Q: The target is a DUF5625 family protein from the Pseudomonas syringae group: MINLTIEDDDSYAVQLDYPYVEGDSSGRKKIWVAAGGDVQKASGHWEATGAPFDIETIVLDAQSGVEIHHSSVAHPKLTSWGSGALRAEVSRLRLKEGNYKVLVRRIGSAGDLVGVKVNVSVVKAYHGK

The starting nanobody, numbered sequentially along its chain, is: QVQLVESGGGLVQAGGSLRLSCAASRSVSNIEIMGWYRQAPGKQRELVADIDSDGKTFYADSVKGRFTIARDNAKNTAYLQMNSLKPEDTAVYYCNAVIYRRSFRPLWGQGTQVTVSS

Computed backbone of the complex, before any changes:
Amino acid sequence: MINLTIEDDDSYAVQLDYPYVEGDSSGRKKIWVAAGGDVQKASGHWEATGAPFDIETIVLDAQSGVEIHHSSVAHPKLTSWGSGALRAEVSRLRLKEGNYKVLVRRIGSAGDLVGVKVNVSVVKAYHGK
Amino acid sequence: QVQLVESGGGLVQAGGSLRLSCAASRSVSNIEIMGWYRQAPGKQRELVADIDSDGKTFYADSVKGRFTIARDNAKNTAYLQMNSLKPEDTAVYYCNAVIYRRSFRPLWGQGTQVTVSS
Repeated sequence: MINLTIEDDDSYAVQLDYPYVEGDSSGRKKIWVAAGGDVQKASGHWEATGAPFDIETIVLDAQSGVEIHHSSVAHPKLTSWGSGALRAEVSRLRLKEGNYKVLVRRIGSAGDLVGVKVNVSVVKAYHGK
Repeated sequence: QVQLVESGGGLVQAGGSLRLSCAASRSVSNIEIMGWYRQAPGKQRELVADIDSDGKTFYADSVKGRFTIARDNAKNTAYLQMNSLKPEDTAVYYCNAVIYRRSFRPLWGQGTQVTVSS
């Protein structure tokens, strides 16, 4: 569960973070494959399968406890990477200035992500992303 | 159907103490968060305190140092110890929980009156 403070009305993304050690290219590649990152198929095309699980997200107004957002995504795909983490967006929503509770649940097996640390973060969403 | 069963409210003099309890009506393995909100006449409902499945707590500034929330996961029960009560703590206290059972499900208790006389 994340206690979230929003200072600007905007669009926000809820994402999974898969941290890796900077410079550990073998470890990073292992996580990339386990999270279903892009691989080149025999046809020559690149394709991403996503994580072996689904993700459910609920967002509550922290003051009132009222549900404001509830969503799920199947096999979340990697959407960004760098600075010591691979990242998968699992939900996107507009938030007004205020305080919120964010809960995220994995549905299904971790697969090859067993033993991989997974964090949740909330960031501003930008056009084109 | 899971319900939240509340107890422990009542009338107390300023400076006194009360302990609120909130239990799930049957065993639920996935209670993500439990806590209390309160609503005084003419005011909006506000968070008082909550506790997550790892035991991490949050308190509203108005109750910090006076109220303590605790959780017994084996009993699916949360407790709110309210010490040094003030007349401004007078409100209906609502237990709230978010469980996971096929999906996230917020649950609300019926509310219990807490009245602090001056």

A: All structures and binding effects here are computed predictions, not experimental measurements.

Q: What does Y100K in the binder's CDR3 do?

A: The modelled interface deteriorates. Tyrosine hydrogen-bonds to the target's E56 and packs against E56, R105 and I107, while lysine keeps only the R105 packing. The binder's N30 and E32 also lose hold of that arginine, though its R101 gains a backbone hydrogen bond there. Placing one positive charge beside another may be the problem.

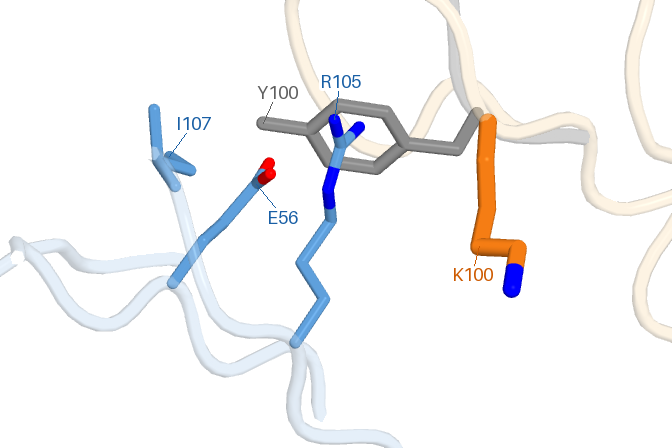
Y100K is shown with target E56, R105 and I107, with the old side chain gray, the new one orange and the target's residues blue. Only one of the repeated predictions is pictured each time, with dashes for its possible hydrogen bonds; the description keeps to bonds found in a majority of the models.

Q: And F104R, in the same loop?

A: It is predicted to be very harmful, with no reliable binding pose. In the parent, phenylalanine lies against the target's E56, T57, I58, L103, V104 and R105, and its backbone hydrogen-bonds to E56. A charged, flexible arginine probably cannot replace a ring on this partly hydrophobic strand surface.

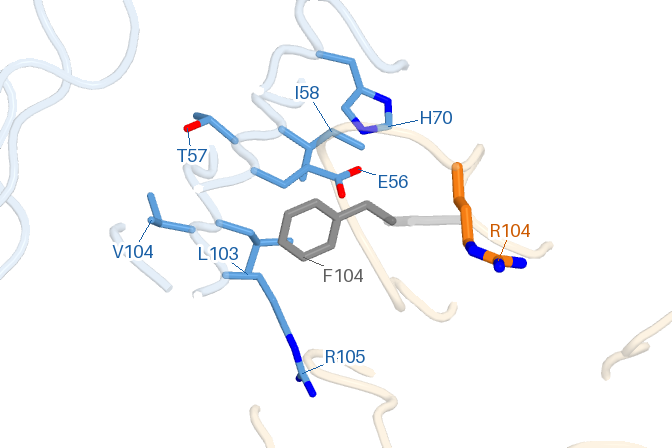
F104R is overlaid on the parent's pose, near target E56, I58, L103 and R105.

Q: How does I33E with Y100S fare?

A: This candidate is far less likely to bind, by the model, which cannot place it with confidence. In the parent, I33 in CDR1 rests on the target's M1, and Y100 spans E56, R105 and I107. Both mutations trade nonpolar surface for polar groups, and either could be responsible.

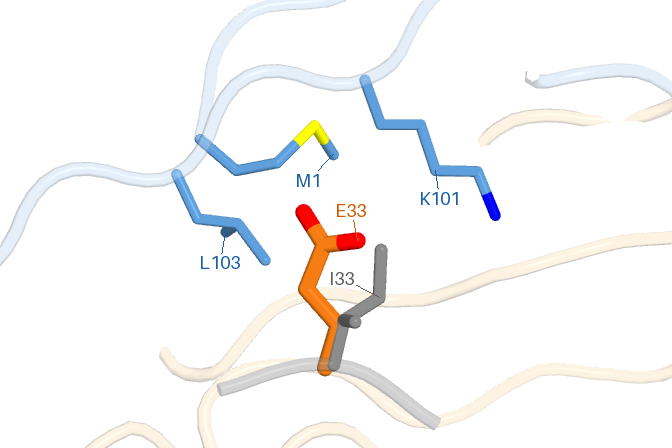
I33E is overlaid on the parent's pose beside target M1, K101 and L103.

Q: What about F58D in CDR2?

A: The modelled interface improves, and this becomes the parent. Phenylalanine makes no lasting contact, whereas aspartate forms a salt bridge with the target's K101, which already pairs with the binder's D50. The second acid appears to outweigh the loss of a hydrogen bond from framework Y37 to that lysine.

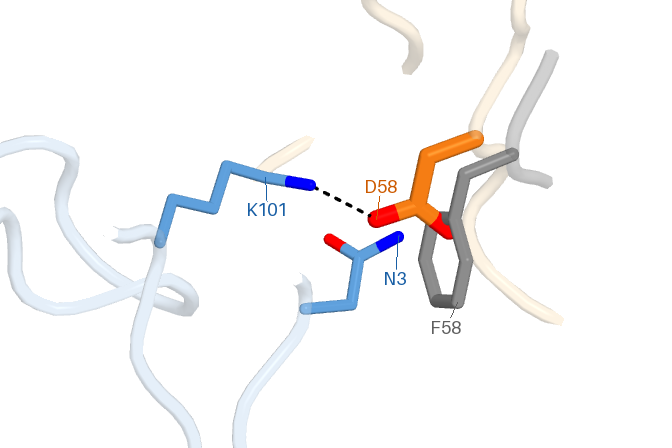
F58D is shown with target N3 and K101.

Q: What happens with E32W and D50K?

A: The pair is computed to be strongly unfavorable, and the pose becomes uncertain. Both acids form salt bridges in the parent, E32 in CDR1 with the target's R105 and D50 in CDR2 with its K101. Lysine at 50 would plausibly repel K101, but its effect cannot be separated from the tryptophan's.

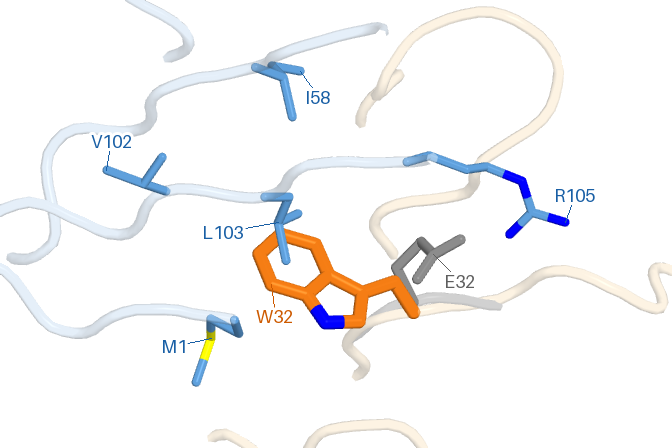
E32W is overlaid on the parent's pose, with target M1, I58, L103 and R105.

Q: And K56S together with R105P on the binder?

A: They are predicted to be very harmful, leaving no dependable pose. The old contacts do not explain this: K56 in CDR2 only grazes the target's M1 and N3, and the binder's R105 has no steady partner. Proline might distort CDR3 right beside F104, though that is conjecture.

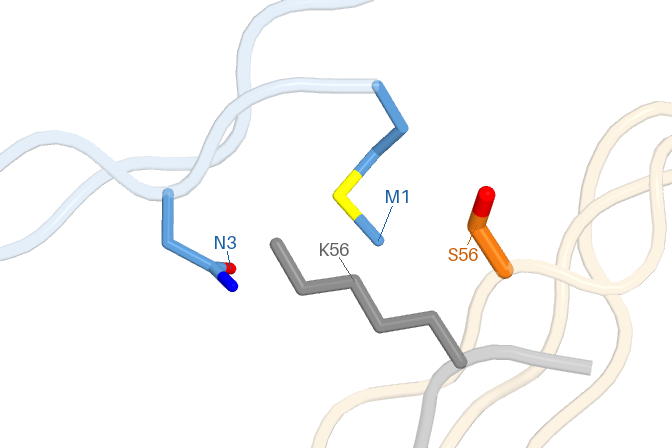
K56S is shown with target M1 and N3.

Q: How does Y100R do?

A: The modelled interface deteriorates sharply. Arginine gives up tyrosine's contacts with the target's E56 and I107 and packs on its R105, bringing like charges together. The binder's N30 hydrogen bond and E32 salt bridge to that residue disappear, while R102 gains a backbone hydrogen bond to it. As with lysine, repulsion is a likely cause.

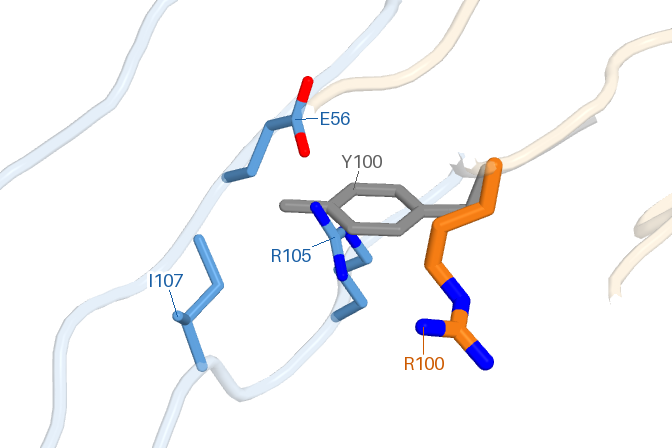
Y100R is shown with target E56, R105 and I107.

Q: What if Y100R comes with D58F?

A: By the model, this candidate is much less likely to bind than the parent. Restoring phenylalanine removes a salt bridge to the target's K101, although the binder's Y37 regains its hydrogen bond there. Arginine again crowds the target's R105, with the same shifts at the binder's N30, E32 and R102.

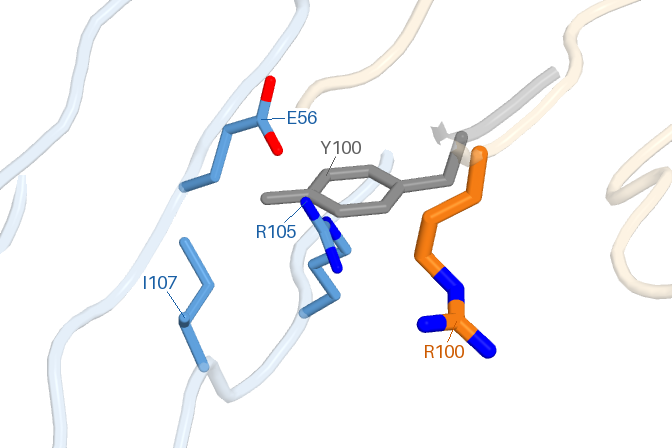
Y100R from this pair is drawn beside target E56, R105 and I107.

Q: What comes of D50A with Y100P?

A: The combination is computed to be highly unfavorable, with no trustworthy pose. Alanine cannot make D50's salt bridge to the target's K101. Proline lacks tyrosine's hydroxyl for bonding to the target's E56 and also constrains the backbone. Either mutation, or both, could account for the result.

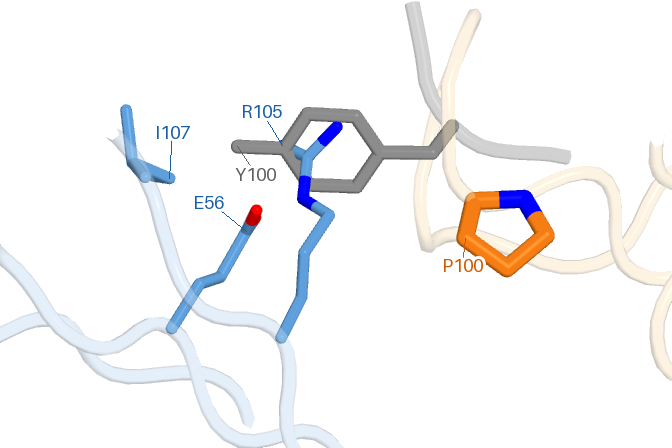
Y100P is shown with target E56, R105 and I107.

Q: And I33L with S103T?

A: These are predicted to be helpful, and both pass into the new parent. In CDR3, serine only brushes the target's E56 and H70, but threonine hydrogen-bonds to both, perhaps because its methyl group helps orient the hydroxyl. Leucine keeps isoleucine's light contact with the target's M1, K101 and L103 and just reaches L60. The hydrogen bonds are the clearer change, but neither mutation is isolated.

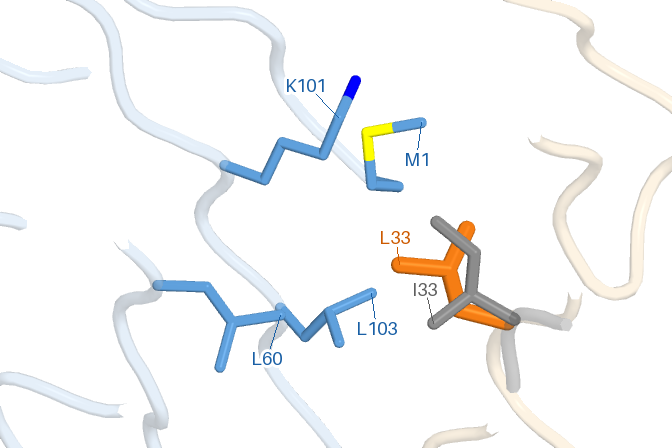
I33L is shown with target M1, L60, K101 and L103.

Q: What does K56G with Y100R do?

A: The modelled interface deteriorates greatly. Glycine drops lysine's faint contact with the target's M1 and N3. Arginine once more sits against the target's R105, which loses the binder's N30 and E32, despite new contacts from R102 to that residue and from T103 to the target's E56. Since Y100R is computed to be very unfavorable alone, it is the likelier cause.

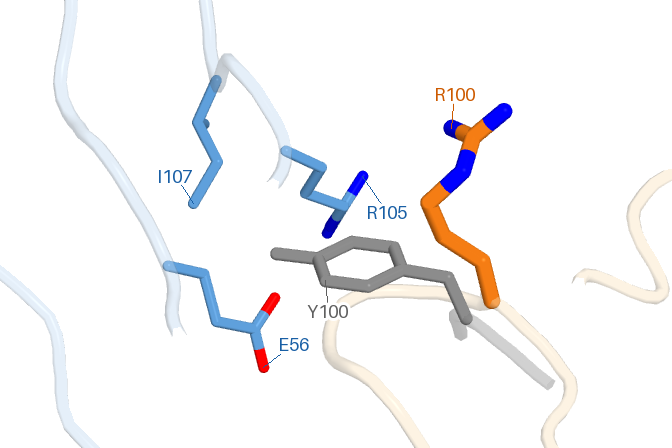
Y100R from this candidate appears with target E56, R105 and I107.

Q: How about K56S with R101E?

A: The pair is predicted to be harmless but no advance, so the parent stays. Serine loses the marginal contact with the target's M1 and N3, and position 101 in CDR3 has no steady partner with either charge. This suggests that proline was the trouble in the earlier K56S candidate.

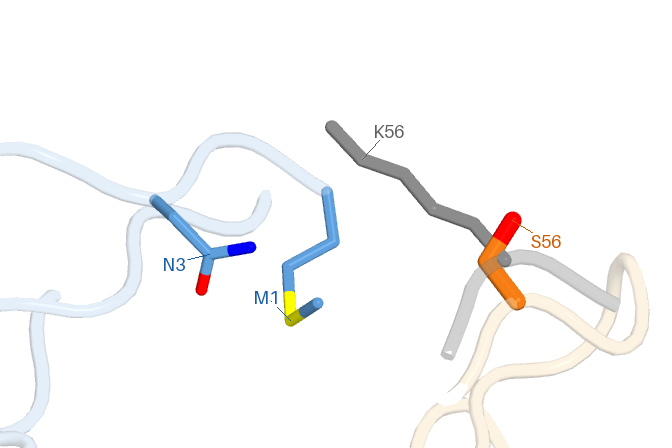
K56S from this pair is drawn with target M1 and N3.

Q: And D52N with R102Y?

A: This candidate is less likely to bind, by the model. Asparagine in CDR2 rests on the target's M1 as aspartate does, and tyrosine in CDR3 skims E56 as arginine does. The binder's L33 gains packing on M1, while its V98 loses packing on the target's L103. These small shifts do not clearly explain the result.

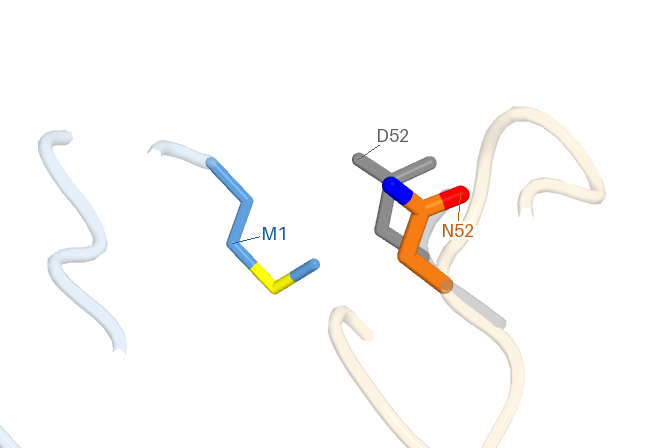
D52N is shown beside target M1.

Q: What is the effect of T103I with F104Y?

A: It is computed to be strongly unfavorable. Isoleucine packs on the target's H70 but cannot make threonine's hydrogen bonds to E56 and H70. Tyrosine keeps most of phenylalanine's contacts, losing the target's V104 and adding a hydrogen bond to the backbone of its R105. The missing hydroxyl at 103, the extra one at 104, or both may be costly.

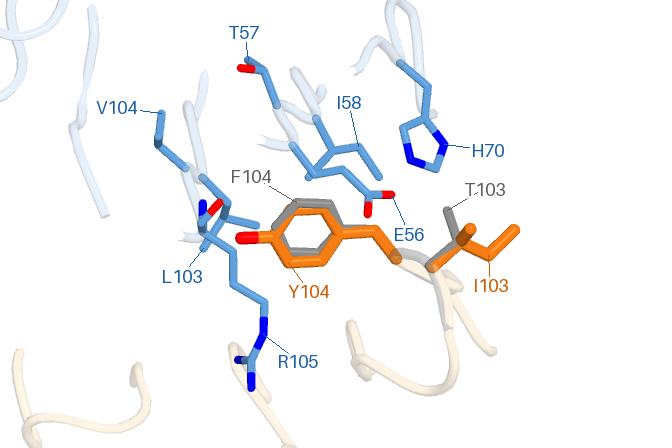
T103I and F104Y are shown with target E56, I58, H70, V104 and R105.

Q: What about the binder's R105K?

A: The modelled interface is essentially unchanged, and the parent is kept. Neither side chain makes steady contact with the target, and the swap preserves the charge.

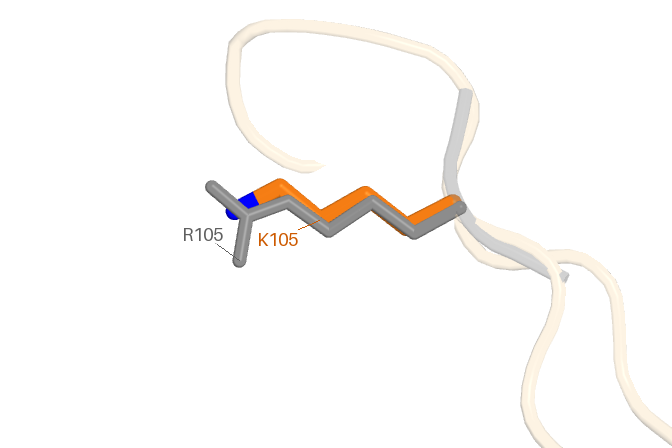
The binder's R105K is shown, with no target residue close enough to draw.

Q: And Y100V with P106L?

A: The modelled interface improves, and both mutations are kept. Valine packs on the target's R105 but gives up E56 and I107. At 106 in CDR3, proline's packing on the target's I58 gives way to leucine's on E67. The binder's R102 gains a backbone hydrogen bond to the target's R105, and T103 packs on E56.

The binder's N30 and E32 lose the target's R105, much as with lysine or arginine at 100. Those contacts therefore seem dispensable, which points to positive charge as the earlier problem. How valine and leucine share the credit is unknown.

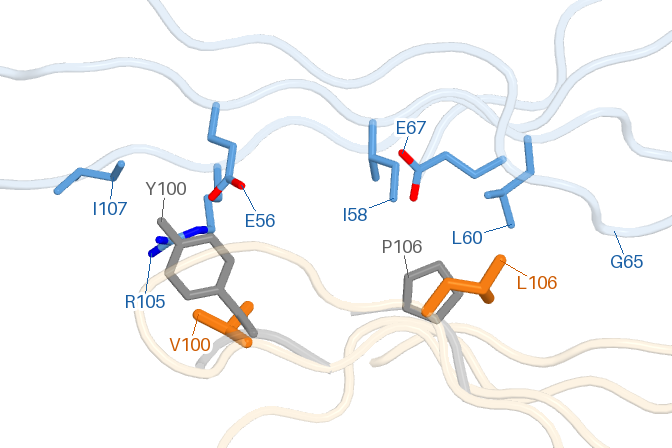
Y100V and P106L are shown with target E56, I58, E67, R105 and I107.

Q: Which design is best overall?

A: The one carrying I33L, F58D, Y100V, S103T and P106L. It has a confidently modelled interface and is predicted to be far more likely to bind than the start.

Its sequence is: QVQLVESGGGLVQAGGSLRLSCAASRSVSNIELMGWYRQAPGKQRELVADIDSDGKTDYADSVKGRFTIARDNAKNTAYLQMNSLKPEDTAVYYCNAVIVRRTFRLLWGQGTQVTVSS

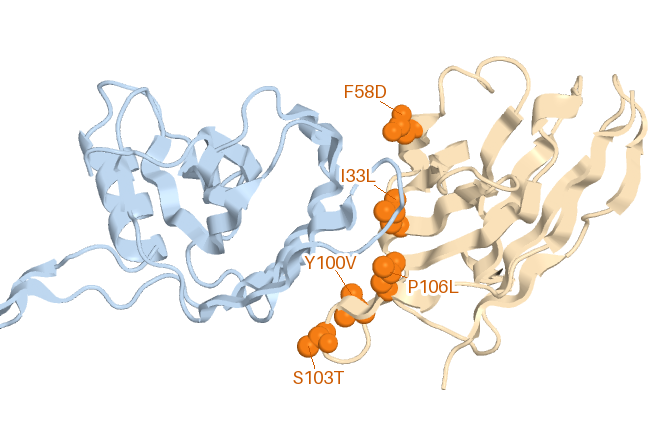
The final complex shows the target in pale blue, the binder in pale orange and the side chains that differ from the start as orange spheres.

Q: What does this target want from a binder?

A: The predictions favor phenylalanine at binder position 104, lying across the target's strands around I58 and L103, and aspartates at 50 and 58 to meet its K101. They favor an uncharged side chain such as valine at 100, against the target's R105. Threonine at 103 near the target's E56, leucine at 33 on its L103 and leucine at 106 on its E67 also fit, though each arrives as part of a pair.

The binder's D52 rests on the target's M1, and framework Y37, R45, L47 and W108 hold the target's loop from Q63 to G65, though those four are never varied. Binder positions 56 and 101 appear tolerant, and 105 accepts lysine.

The clearest things to avoid, by the model, are positive charge at binder position 100 and arginine at 104. On the weaker evidence of paired mutations, the predictions also argue against removing the acid at 50, putting an acid at 33, placing serine or proline at 100 or proline at 105, and combining isoleucine at 103 with tyrosine at 104.